# An antibody Fv against a secreted protein

The binder covered a patch of strands and loops near the C-terminus of its target, a secreted protein. This surface mixed aromatic and aliphatic side chains with cysteines, a few charged residues and a loop rich in asparagine. All structures, and every rise, fall or tie in affinity, were computed rather than measured.

Target sequence: MKTHLAAAVGSAALTAGALLGAPAAGAQTAAYPTTPFDVTYGASYVRGTLTWYNRSVGVDATLRAVGCRRAWFGAYGASGNQLGAVSTSPKCDTTYKFKVPIPADAPGGAAYVIVCLDDGNANPLKCGRYNRP

Starting Fv: VH: EVQLQESGPSLVKPSQTLSLTCSVTGDSVTSRNWNWIRKFPGNKLEYMGYISYSGDTYYNPSLESRISITRDTSKNQYYLQLNSVTTEDTATYFCARIGYYTPSAYWGQGTTLTVSS VL: QAVVTQESALTTSPGETVTLTCRSSTGAVTPDHFTNWVQEKPDHLFTGLIGGFGLRIPGVPARFSGSLIGDKAALTITGAQTEDEAIYFCALLDETLLVFGGGTKLTVL

Computed backbone of the complex, before any changes:
Amino acid sequence: MKTHLAAAVGSAALTAGALLGAPAAGAQTAAYPTTPFDVTYGASYVRGTLTWYNRSVGVDATLRAVGCRRAWFGAYGASGNQLGAVSTSPKCDTTYKFKVPIPADAPGGAAYVIVCLDDGNANPLKCGRYNRP
Amino acid sequence: EVQLQESGPSLVKPSQTLSLTCSVTGDSVTSRNWNWIRKFPGNKLEYMGYISYSGDTYYNPSLESRISITRDTSKNQYYLQLNSVTTEDTATYFCARIGYYTPSAYWGQGTTLTVSS
Amino acid sequence: QAVVTQESALTTSPGETVTLTCRSSTGAVTPDHFTNWVQEKPDHLFTGLIGGFGLRIPGVPARFSGSLIGDKAALTITGAQTEDEAIYFCALLDETLLVFGGGTKLTVL
Repeated sequence: MKTHLAAAVGSAALTAGALLGAPAAGAQTAAYPTTPFDVTYGASYVRGTLTWYNRSVGVDATLRAVGCRRAWFGAYGASGNQLGAVSTSPKCDTTYKFKVPIPADAPGGAAYVIVCLDDGNANPLKCGRYNRP
Repeated sequence: EVQLQESGPSLVKPSQTLSLTCSVTGDSVTSRNWNWIRKFPGNKLEYMGYISYSGDTYYNPSLESRISITRDTSKNQYYLQLNSVTTEDTATYFCARIGYYTPSAYWGQGTTLTVSS
Repeated sequence: QAVVTQESALTTSPGETVTLTCRSSTGAVTPDHFTNWVQEKPDHLFTGLIGGFGLRIPGVPARFSGSLIGDKAALTITGAQTEDEAIYFCALLDETLLVFGGGTKLTVL
């Protein structure tokens, strides 16, 4: 192994608090912040995670449709201007997993996201607002 | 491009049924939700209800006992029926297509209907 | 059903910025109320201005903008013009149906 333990390794010789925070070279890449979300209307829901990229917001989610339902997502700047939007197609009586980006191509990206569960006819049933952390 | 036009009688007697037609061009009545809205003398607007692209209807609770919205897909028209009218139903009636997620709004020019003896 | 409240009248001058507000009796206005703004000019000419989420409807002048301010929805006209004299209605989505406010008569002198 190099060497010593890894040997030492464990960087373990590191008994000070700083030792605990020392990242490996490849591990110094910062992860983008994430926000969990859950929008529920009766037995239907859309649940998942938002990932806040610089010029988009990633959605990784599950839509549970009791009746016909659609999930809709809008990204907004700090002044309330819409930067972009995306939705699923209508789904009926099913569970649907999906990953989609919400466009947010502006300096600073999205300040917040609106998530809506709708009736499949583009009429919202329930919405939630999620701010960039 | 999308146009809506109301038509029907301008006068109806109390206790009768008000019936109006909205003719749609530039879009299909089966592709969107279609609304009826009325404006009373003064500045008060009332949202009456809509028929969805799939044919389901949703009505203002204050009117639910008297209102019916229907459509004829072959004529590309949708209709308002209001039963048992009174003079308080005197208003200008509008058909409209209003978008929630993609901003759009198309209003007819309105038709004034008077309920009197 | 919610009661939606607007100023009954406002006066501004050409070139000034004016803000119209829209309040719900059920609490703060949120994006899921899908606030719509519509302008009425003489002879029942209704023109949509702002769709839900503060989005301008295509063809509407850039001086019109929609937002949420505090607990209310707001329509801001930046650099009002004399042709902006009209009645302005907001509508909020309450469950599956829109509820209109009482309208604001804007005078531009």

The prefixes H: and L: mark the binder's heavy and light chains, and unprefixed residues belong to the target. Numbering is sequential along each chain and follows no antibody scheme. Each variant was made from, and compared with, the baseline, meaning the best design up to that point.

## The surface from N121 to G128

With H:Y53→K, H:Y100→I and L:D32→N in place, the binder was predicted to roughly match the baseline, the starting Fv, which was kept. The original side chains had rested against N121, P124 and C127, respectively. The variant could not be placed reliably on the target, so the tie was weak evidence that these positions tolerate change.

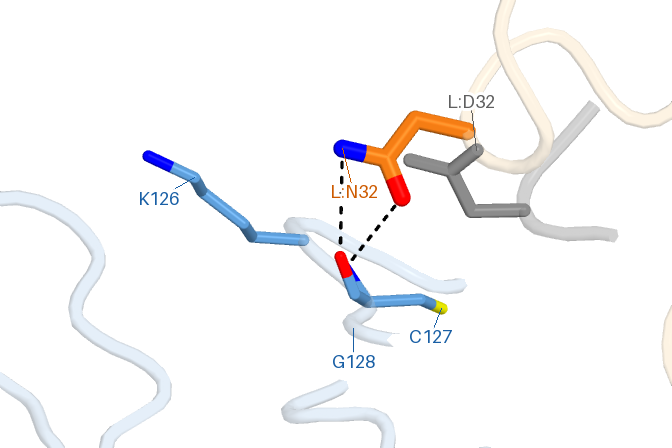
L:D32→N beside K126, C127 and G128, with the old side chain gray, the new one orange and target residues blue, as in all the close-ups. These views use one predicted model apiece and draw its polar contacts as dashes; a bond that most other predictions lack is treated as absent in the text.

The L:P31→I variant's predicted affinity increased greatly, and it became the baseline. The proline in CDR-L1 had made no lasting contact, whereas isoleucine packed against C127 and G128, probably adding buried nonpolar surface. Elsewhere, L:D32 gained a salt bridge to K126, H:S52 met N121, and the H:Y101 backbone formed a hydrogen bond to Q82.

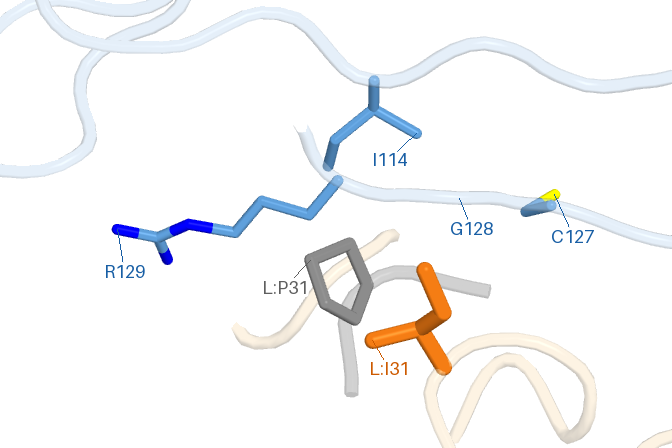
L:P31→I with I114, C127, G128 and R129.

## The aromatic residues and CDR-L1

By the model's reckoning, the variant with H:Y50→Q, H:Y101→W and L:F34→Y was a far weaker binder than the baseline. H:Y50 had hydrogen-bonded to N123, and L:F34 had lain against P124 and C127. H:Y101, in CDR-H3, had packed against W72, C116, D118, A122 and P124 while hydrogen-bonding to D118. Tryptophan is bulkier and lacks tyrosine's hydroxyl, but no dependable pose emerged and no single substitution could be blamed.

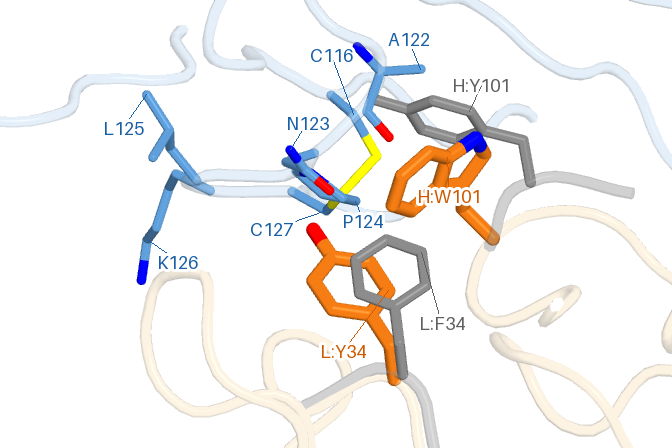
H:Y101→W and L:F34→Y, laid onto the baseline's pose, near C116 and the stretch from A122 to C127.

Variant L:D32→K, assessed against the target, showed a large loss in predicted affinity. The aspartate had paired with K126 and hydrogen-bonded to the C127 backbone. The variant's pose was uncertain, but a long, positive side chain next to K126 plausibly brought both repulsion and crowding.

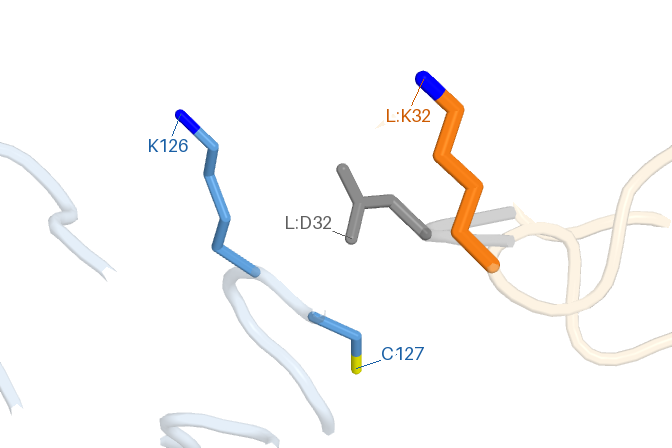
L:D32→K beside K126 and C127.

In the L:F53→E variant, the modelled bond with the target was much weaker than in the baseline. This CDR-L2 phenylalanine had covered W72, I114, C116 and C127. No trustworthy pose was found for glutamate, whose charge would probably be costly to bury against such a hydrophobic patch.

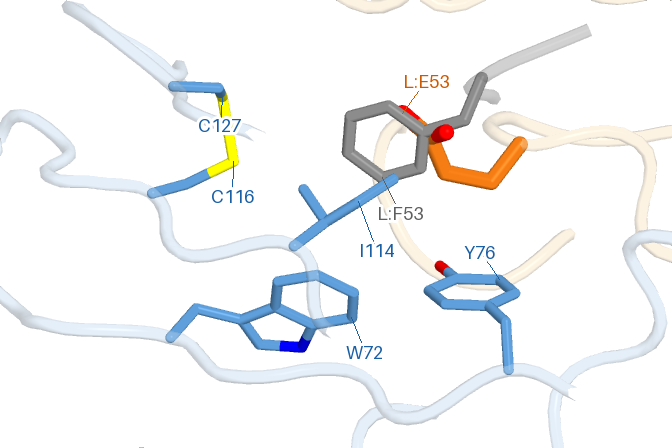
L:F53→E with W72, Y76, I114, C116 and C127.

With H:T102→S and L:I31→W in place, the binder was predicted to underperform the baseline badly. H:T102 had only grazed Q82, while L:I31 had sat against C127 and G128. Tryptophan may have been too large for that spot, though the paired substitutions and an unresolved pose left the cause open.

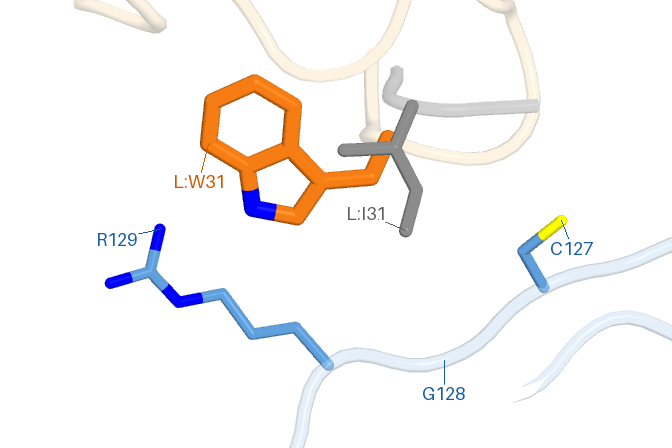
L:I31→W beside C127, G128 and R129.

## The loop from D119 to P124 and its flanks

For the variant with H:D56→N, L:D32→S and L:T96→S, predicted affinity increased, and all three substitutions were carried forward. H:N56 kept the hydrogen bond to N121. L:S32 gave up the salt bridge but still packed against K126 and bonded to the C127 backbone, so a negative charge there seemed dispensable. L:S96 formed a hydrogen bond to D119, where threonine had merely brushed N123.

H:Y50 also gained contacts with D119 and N121, and L:F34 reached C116, while H:S54 and H:Y58 lost hydrogen bonds to N121. The gain could not be assigned to any one substitution.

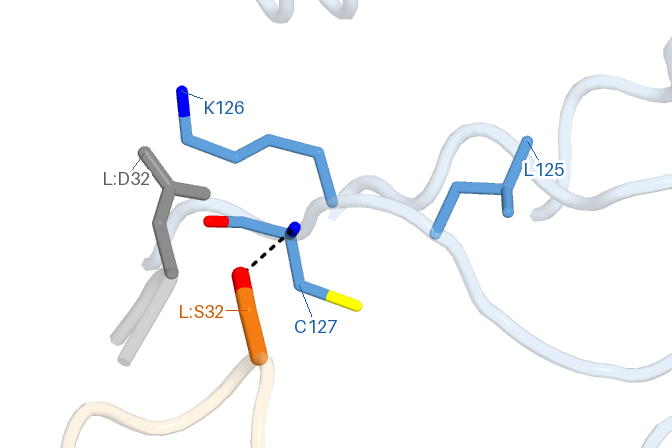
L:D32→S beside L125, K126 and C127.

The model rated the variant with H:R32→Q, H:N33→L and H:Y101→M a far weaker binder than the baseline. H:R32 had had no regular partner, but H:N33 had hydrogen-bonded to the N121 backbone, which a leucine side chain cannot do. Methionine likewise could not replace the bond from H:Y101 to D118. Either loss might have mattered, although no reliable pose was available to check.

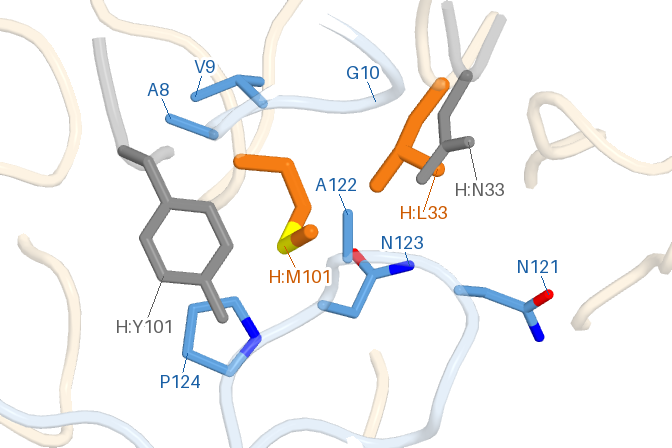
H:Y101→M and H:N33→L, laid onto the baseline's pose, near A8 to G10 and N121 to P124.

Variant H:S52→L, H:Y101→D, L:E95→L came out with a large loss in computed affinity. H:S52 had lain against N121, and L:E95 against Y41. Aspartate at H:101 removed the ring that had covered W72 and P124 and would have put a negative charge near D118. That was a plausible cause, but it was not isolated and the pose remained in doubt.

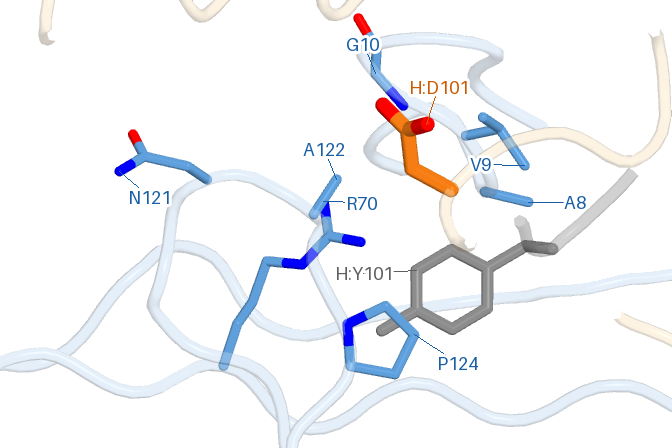
H:Y101→D, laid onto the baseline's pose, near A8 to G10, R70, N121, A122 and P124.

## The C127 strand, P124 and the periphery

In the variant with H:R32→G and L:S32→Y, the predicted bond with the target was much weaker than in the baseline. Neither residue at H:32 engaged the target steadily. L:Y32 kept the C127 backbone bond but packed against C127 and G128 instead of K126. Meanwhile L:I31 lost C127, L:F34 lost C116 and H:Y50 lost N121. The large ring may have displaced its neighbours, though glycine could also have loosened CDR-H1.

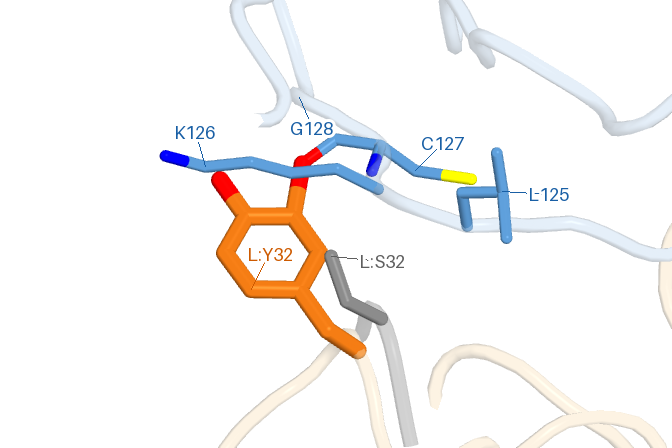
L:S32→Y beside L125, K126, C127 and G128.

With H:I98→V in place, the binder was expected to bind about as well as the baseline, which was retained. Neither side chain made a persistent contact with the target, consistent with the removal of one carbon mattering little.

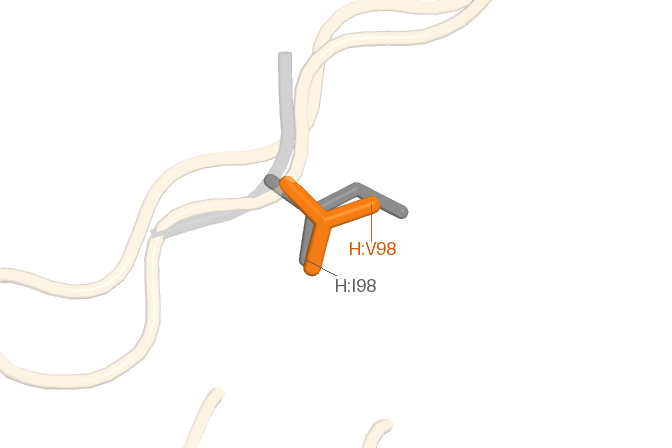
H:I98→V, with no target residue near enough to be drawn.

Predicted affinity rose sharply in the variant with H:Y58→K and L:F34→L, and it became the baseline. Neither residue at H:58 held a steady contact. L:L34 kept P124 but gave up the phenylalanine's contacts with C116 and C127. Elsewhere, H:N33 gained a hydrogen bond to N123, L:S96 packed against N123, and L:F53 against C127. The smaller leucine may have let its neighbours settle closer, but its effect could not be separated from that of H:K58.

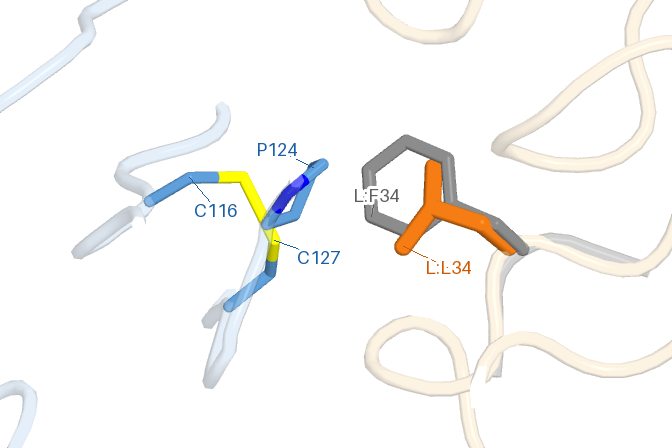
L:F34→L with C116, P124 and C127.

According to the model, the variant with L:L34→K, L:L55→Q and L:E95→D was a far weaker binder than the baseline. Lysine still packed against P124, and glutamine skimmed Y76 and G80 as leucine had. L:D95 lost a marginal contact with Y41, and L:I31 gained I114. These small shifts did not explain the drop, though burying a charge beside P124 might have contributed.

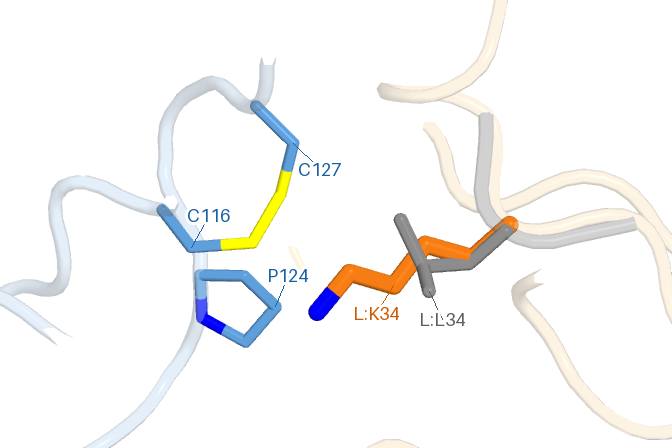
L:L34→K near C116, P124 and C127, with the baseline binder laid onto the new pose.

Variant H:Y101→L, L:S32→D, L:L93→P showed a large loss in predicted affinity. The pose shifted, and H:L101 packed against W72 and I114 with backbone bonds to Y76 and Q82, abandoning C116, D118 and P124. L:D32 only grazed K126 and C127, without its earlier salt bridge, and L:P93 lost the leucine's contact with P124. L:I31 also left C127 and G128. New contacts with A122, C127 and R129 apparently did not compensate.

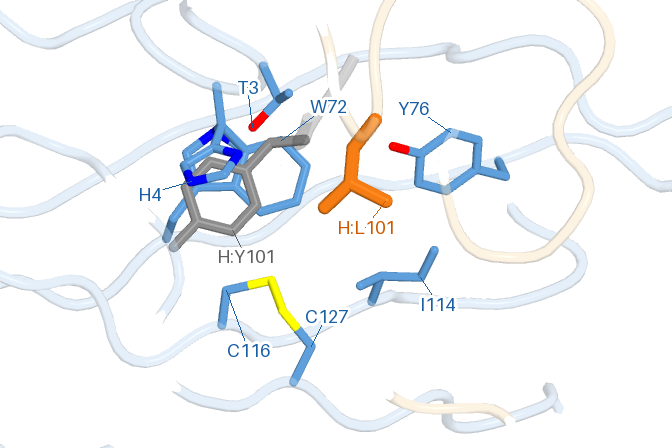
H:Y101→L near W72, Y76, I114, C116 and C127, with the baseline binder laid onto the new pose.

## The complete interface

The best design carried H:D56→N, H:Y58→K, L:P31→I, L:D32→S, L:F34→L and L:T96→S. It was predicted to bind far better than the starting Fv, and its interface was modelled with confidence.

Final Fv: VH: EVQLQESGPSLVKPSQTLSLTCSVTGDSVTSRNWNWIRKFPGNKLEYMGYISYSGNTKYNPSLESRISITRDTSKNQYYLQLNSVTTEDTATYFCARIGYYTPSAYWGQGTTLTVSS VL: QAVVTQESALTTSPGETVTLTCRSSTGAVTISHLTNWVQEKPDHLFTGLIGGFGLRIPGVPARFSGSLIGDKAALTITGAQTEDEAIYFCALLDESLLVFGGGTKLTVL

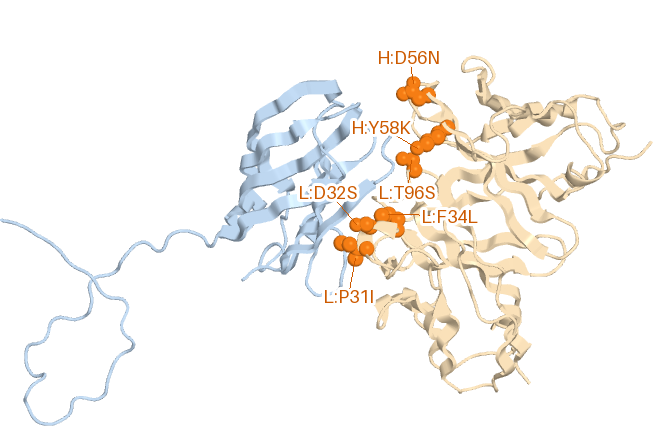
The final complex, with the target pale blue, the binder pale orange and the side chains that differ from the start as orange spheres.

The predictions favored nonpolar cover for the target's hydrophobic surface: phenylalanine at L:53 over W72, I114, C116 and C127, and isoleucine at L:31 against C127 to R129. Around P124 they favored H:Y100, L:L34, L:L93 and H:Y101, which also hydrogen-bonded to D118. Every variant that replaced H:Y101 fared much worse, although each carried other substitutions too.

The polar loop from D119 to N123 was best met by hydrogen-bonding side chains, namely H:N33, H:Y50, H:S52, H:Y53, H:N56 and L:S96. A small polar residue at L:32 suited K126 and the C127 backbone. The predictions argued most directly against glutamate at L:53 and lysine at L:32 and, less certainly, against a charge at L:34 or bulky rings at L:31 and L:32.